Side-chain substitutions in a nanobody against alkylmercury lyase

The starting design is a 125-residue nanobody that sits mainly against loops of its target, alkylmercury lyase from the Terrabacteria group.

Target sequence: MAEQRGPRVELLWFQDCPNHQAARAMLGDLLSELAPGTTVEDVDASDPAVAEQNRFPGSPTIRIDGRDVDPSFRDPGDYTPRCRLYYTAEGLRGVPERAWVVSALRASLERRGHAVR

Starting nanobody: EVQLLESGGGEVQPGGSLRLSCAASGFTFSSSWMSWYRQAPGKQREWVSTIDHGGYSYYAESVKGRFTISRDNAKNTLYLQMSSLRAEDTAVYYCAKHKDDLVDFIDRPSGVKYWGQGTLVTVKP

This is the structural model for those sequences.
Amino acid sequence: MAEQRGPRVELLWFQDCPNHQAARAMLGDLLSELAPGTTVEDVDASDPAVAEQNRFPGSPTIRIDGRDVDPSFRDPGDYTPRCRLYYTAEGLRGVPERAWVVSALRASLERRGHAVR
Amino acid sequence: EVQLLESGGGEVQPGGSLRLSCAASGFTFSSSWMSWYRQAPGKQREWVSTIDHGGYSYYAESVKGRFTISRDNAKNTLYLQMSSLRAEDTAVYYCAKHKDDLVDFIDRPSGVKYWGQGTLVTVKP
Repeated sequence: MAEQRGPRVELLWFQDCPNHQAARAMLGDLLSELAPGTTVEDVDASDPAVAEQNRFPGSPTIRIDGRDVDPSFRDPGDYTPRCRLYYTAEGLRGVPERAWVVSALRASLERRGHAVR
Repeated sequence: EVQLLESGGGEVQPGGSLRLSCAASGFTFSSSWMSWYRQAPGKQREWVSTIDHGGYSYYAESVKGRFTISRDNAKNTLYLQMSSLRAEDTAVYYCAKHKDDLVDFIDRPSGVKYWGQGTLVTVKP
């Protein structure tokens, strides 16, 4: 267990969708609270080849330990760069729910044997 | 100055069709998320449909299969083709430009940055 690091956190984004800035800010706040020292891997999926390689479901996408934070996520099969809409209990919006990210981070920390804050 | 000018409203029988247009100016239409909302007498303004800058469309459940949103970026014009109209579709219909980001809900008025003046659609009982 000494070899395990903190959560692997990826932010996948598309230049023409501005929502990743809000997602990045939310992610930064959560990581400073729940997993200090964790860095975010930025993946610019504006290039269709990068989007394809990463199976990009739209901007922004947050992955924790390689898993999409949206509990209802399904692979779209089409990775053309675009904005992504999230179906939430309160409506449609262009960023993941804060609660989904919190849940994913806590699950990751528990799997790694870290204290969950 | 941003302007959104709706047209095409009018009176129609149940089962009829209408096409609404919204002429947009004062912002980069081709990069904007655009929506239609409606407000029936005595009710709150409700979301009808949204189209993203690439032409991908989203619909409220109550209009799915009956209404089609579209855009012509060359003409800076948003459209709503309405078919199989019902009495409950009677409302003032508003063209709306969504905020530049989608942090606020797209299916709520709080996500709208600019509103048009509206065009009245009346479906006879």

All structures and outcomes here come from computational predictions of the interface, not from measurements. Residues are numbered sequentially along each chain, not by an antibody scheme.

The binder's CDR3 loop, from L102 to R108, runs along target E90 to G94 and also reaches target N19, C83 and L85. In CDR1, W33 rests on target C83 and L85. In CDR2, Y56 and Y58 meet target R82, and Y58 also touches target L85. Framework W47 lies against target L92. Each variant is compared with the reference, the best design so far.

1. Q: Are V103E and D107F, both in CDR3, likely to harm binding? A: Yes, the pair is predicted to be very harmful. In the reference, V103 makes a backbone hydrogen bond to target R93, and D107 bonds to the backbone of target L92. The variant cannot be placed reliably. Phenylalanine cannot supply the aspartate's bond, but either substitution could be responsible.

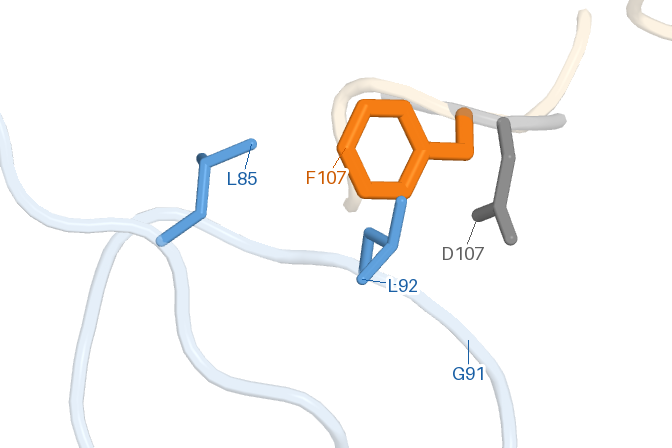
D107F overlaid on the earlier pose near target L85, G91 and L92, with the old side chain gray, the new one orange and target residues blue. Throughout, dashed lines are the polar contacts of just the one model drawn; the description keeps to bonds found in a majority of the models.

2. Q: The CDR3 variant with F105Y and I106L binds better than the reference: agree or disagree? A: Agree, it is predicted to bind better. F105 only lay against the target, whereas Y105 hydrogen-bonds to target E90 and R93 and pairs backbones with target L92. L106 keeps its contact with target L85 and its backbone bond to target L92. As the pose shifts, binder L102 loses contacts and binder D104 gains a salt bridge to target R93. The added hydroxyl plausibly suits these charged neighbours, though neither substitution is isolated here. Both carry forward.

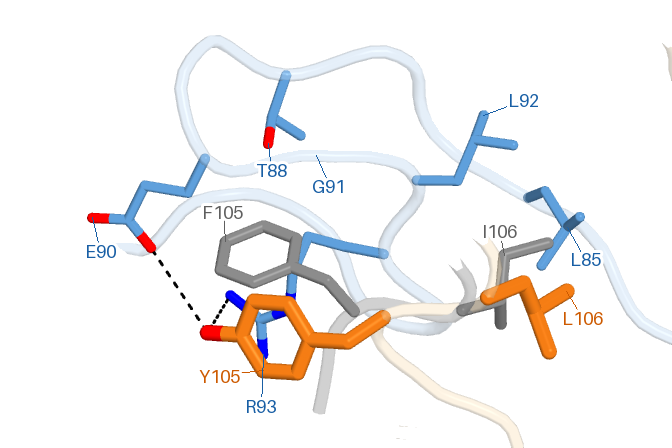
F105Y and I106L beside target L85, T88 and E90 to R93.

3. Q: How does D104P in CDR3 change affinity for the target? A: It probably lowers it sharply. D104 forms the salt bridge with target R93 and hydrogen-bonds to the backbone of target G94. Proline's side chain can do neither and may also distort the loop. No dependable complex emerges.

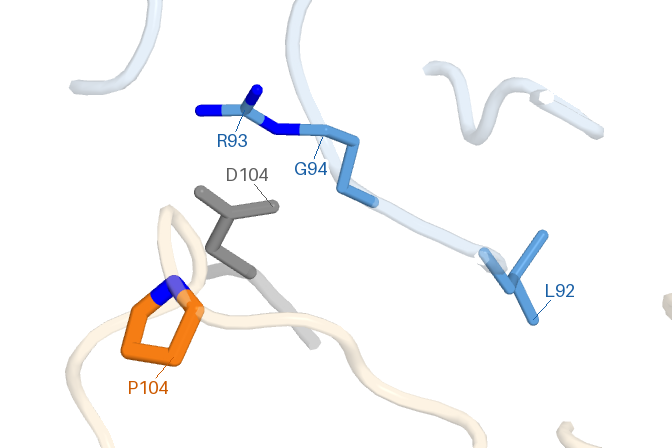
D104P beside target L92, R93 and G94.

4. Q: Would D104W help or hurt the interaction? A: It is predicted to hurt badly, leaving the binder's position uncertain. Tryptophan can stack against arginine, but that apparently does not replace a small, negative partner for target R93.

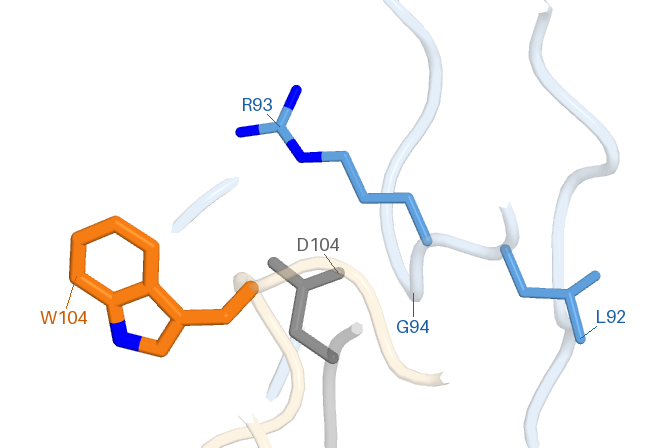
D104W beside target L92, R93 and G94.

5. Q: Could R108N in CDR3 cost the binder some of its grip? A: No, the modelled grip tightens. R108 hydrogen-bonds to the backbone of target E90, while N108 makes no lasting contact with the target, so the contacts do not explain the gain. R108N joins the reference.

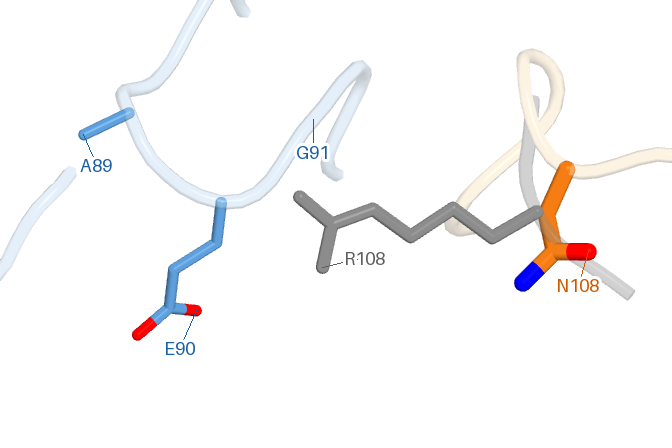
R108N near target A89, E90 and G91.

6. Q: Are V103T and L106I likely to harm binding? A: Yes, they are likely very harmful together. Binder residue 103 trades target N19 and C83 for R93 and V95, while I106 keeps the leucine's contacts. The pose shifts, and binder Y58 loses its bond to the target L85 backbone and its packing against target Y87 and L92. That indirect loss may explain the result.

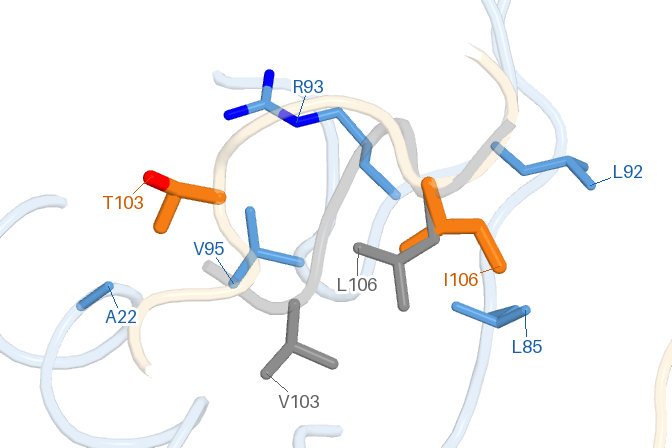
V103T and L106I near target L85, L92, R93 and V95, with the old binder overlaid on the new pose.

7. Q: The D107L variant binds better than the reference: agree or disagree? A: Disagree; predicted binding is far worse. D107 fits against target G91 and L92 and bonds to the latter's backbone. Leucine is similar in shape but nonpolar, and it yields no trustworthy placement, suggesting that this polar contact matters.

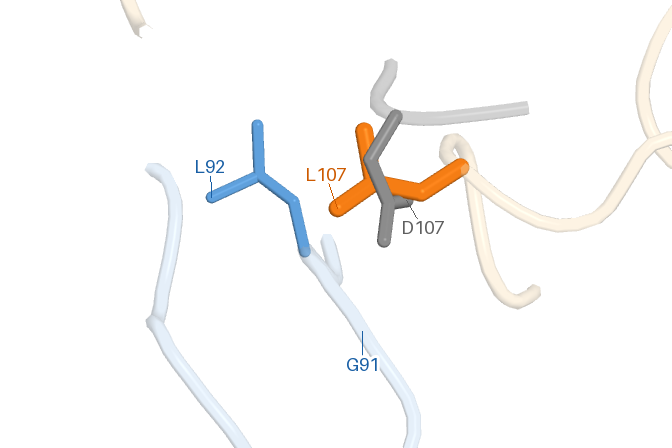
D107L beside target G91 and L92.

8. Q: How does Y58I in CDR2 change affinity? A: It probably lowers it greatly. Y58 lies against target L85, Y87 and L92 and hydrogen-bonds to the L85 backbone. The shorter, branched isoleucine presumably cannot span this hydrophobic patch, and the variant's pose is unresolved.

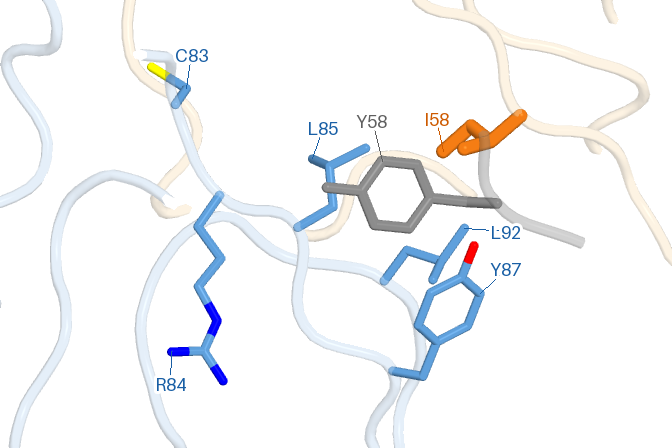
Y58I beside target L85, Y87 and L92.

9. Q: Would Y58F help or hurt the interaction? A: It is expected to hurt severely. Phenylalanine keeps the ring, yet the binder finds no convincing position. Only the hydroxyl is removed, which points to the importance of its bond to the target L85 backbone.

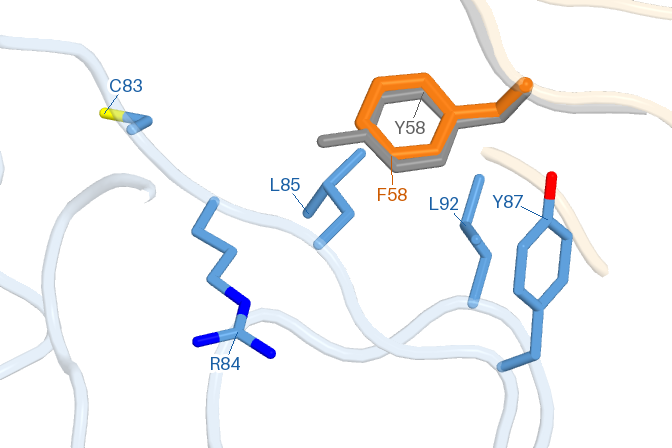
Y58F overlaid on the earlier pose beside target L85, Y87 and L92.

10. Q: Could D104F with L106I cost the binder some grip? A: Yes, the computed grip loosens greatly. F104 only grazes target L92 to G94, without the salt bridge. I106 adds packing against target L92, and in the shifted pose binder H53 reaches target D16, but binder Y58 loses the same contacts as in variant 6. Both variants contain L106I, though neither tests it alone.

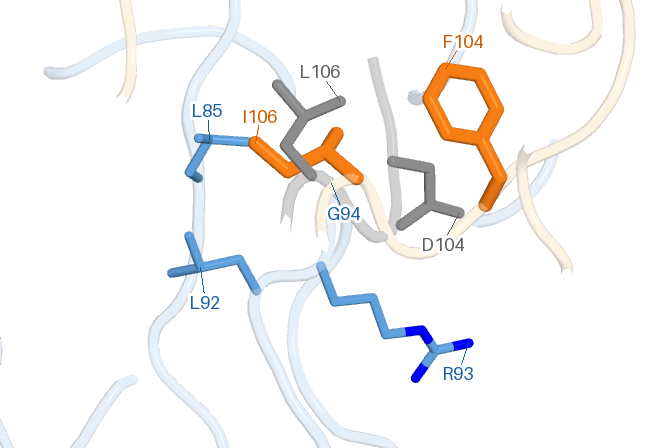
D104F and L106I beside target L85, L92, R93 and G94.

11. Q: Is W33L in CDR1 likely to harm binding? A: Yes, a large loss is predicted. W33 covers target C83 and L85, whereas L33 has no consistent contact, and binder Y58 loses its bond to the target L85 backbone. The broad ring probably both fills space and supports neighbouring contacts.

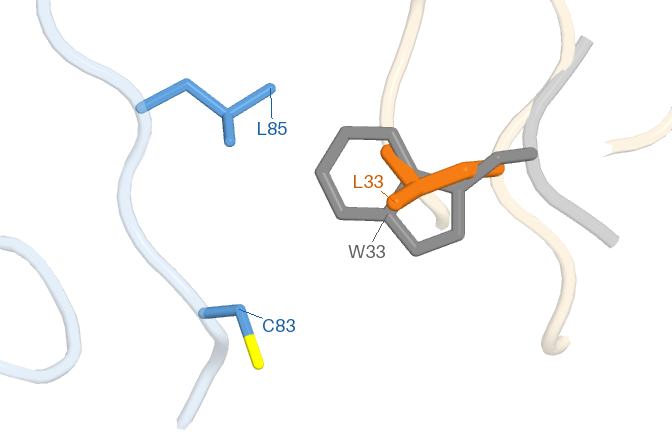
W33L beside target C83 and L85.

12. Q: The CDR3 variant G111A binds better than the reference: agree or disagree? A: Agree, its predicted binding is better. Neither residue touches the target consistently, so the contacts offer no explanation. Alanine might steady the loop by restricting its backbone. G111A carries forward.

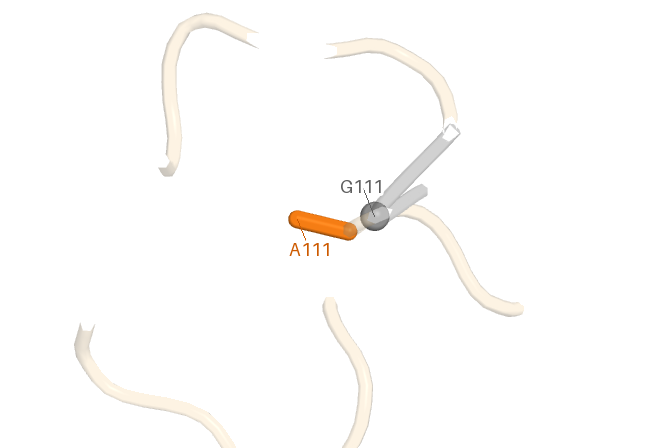
G111A, with no target residue close enough to be drawn.

13. Q: How do T50R in CDR2 and Y105V in CDR3 change affinity? A: They probably lower it steeply. T50 only brushes target L92, while Y105 lies against target E90 and R93 and hydrogen-bonds to R93. The variant has no reliable pose. Arginine may crowd the interface and valine may fall short, but their effects cannot be separated.

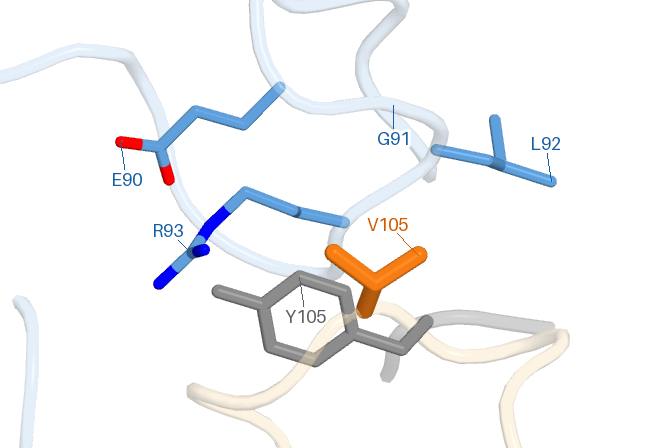
Y105V beside target E90, G91, L92 and R93.

14. Q: Would Y105F help or hurt the interaction? A: It is predicted to hurt greatly. Removing just the hydroxyl leaves the complex poorly defined, which suggests that the reference depends on the tyrosine's hydrogen bond to target R93.

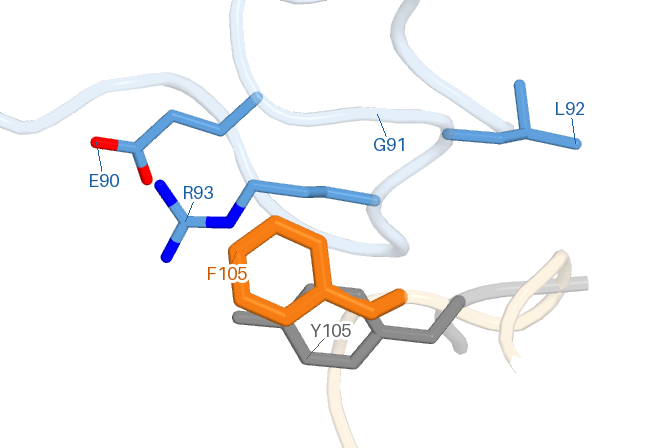
Y105F beside target E90, G91, L92 and R93.

15. Q: Could Y58I cost the binder some grip now that it carries A111? A: Yes, the modelled grip is far looser. In this reference, Y58 bonds to target R82 as well as to the L85 backbone. Isoleucine's side chain can form neither bond, and again no credible placement results.

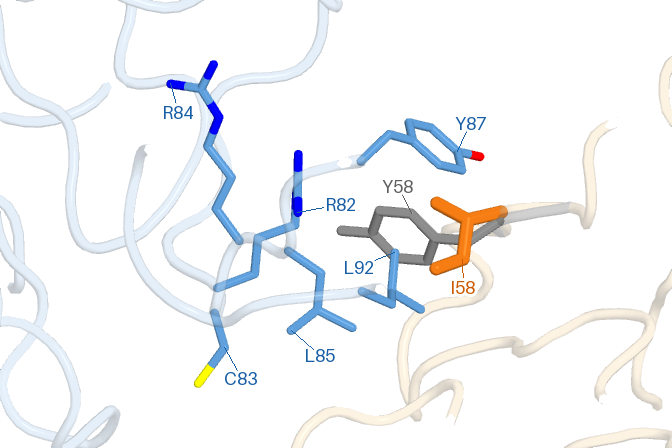
Y58I overlaid on the earlier pose beside target R82, L85, Y87 and L92.

16. Q: Are Y56I in CDR2 and Y105W in CDR3 likely to harm binding? A: Yes, they are likely very harmful as a pair. Y56I removes a ring that rests on target R82, and Y105W puts a larger ring with no hydroxyl beside target R93. The resulting arrangement is uncertain, and either change could account for the loss.

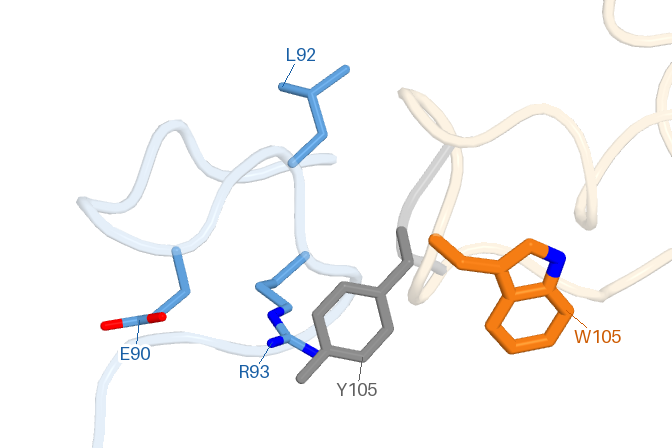
Y105W beside target E90, L92 and R93.

17. Q: The D104L variant binds better than the reference: agree or disagree? A: Disagree; it is predicted to bind far worse. Leucine offers neither a charge for target R93 nor a side-chain bond to target G94, and no clear pose emerges. Every replacement tried here lacks the carboxylate, the likely common cause.

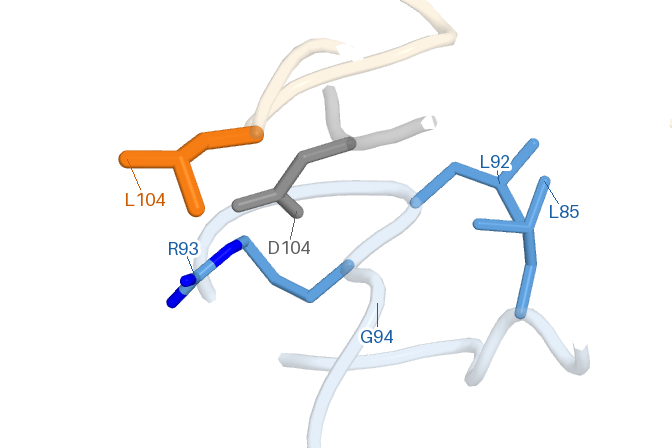
D104L overlaid on the earlier pose beside target L85, L92, R93 and G94.

The best design overall is variant 12, which carries F105Y, I106L, R108N and G111A. It is predicted to bind far better than the start, with a confidently modelled interface.

Final nanobody: EVQLLESGGGEVQPGGSLRLSCAASGFTFSSSWMSWYRQAPGKQREWVSTIDHGGYSYYAESVKGRFTISRDNAKNTLYLQMSSLRAEDTAVYYCAKHKDDLVDYLDNPSAVKYWGQGTLVTVKP

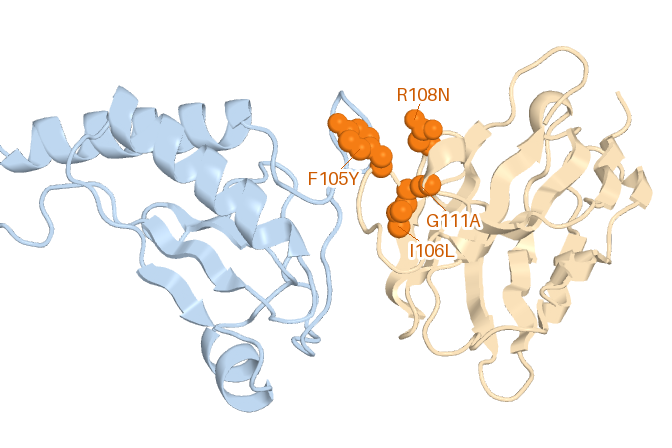
The final complex, with the target pale blue, the binder pale orange and the side chains changed by F105Y, I106L, R108N and G111A as orange spheres.

Against this target, the predictions favor a CDR3 that pairs with the backbone of target L92 and places polar side chains around it. That means aspartate at binder 104 for target R93, tyrosine at 105 for target E90 and R93, and aspartate at 107 for the L92 backbone. Leucine at binder 106 appears to suit target L85, though it is never tested alone.

On the adjoining hydrophobic patch, they favor tryptophan at binder 33 over target C83 and L85, and tyrosine at binder 58 across target L85, Y87 and L92. Binder N108 and A111 are preferred without any lasting target contact. The changes to avoid are nonpolar replacements for D104 or D107, a smaller side chain such as leucine at 33, and loss of the hydroxyl at 58 or 105.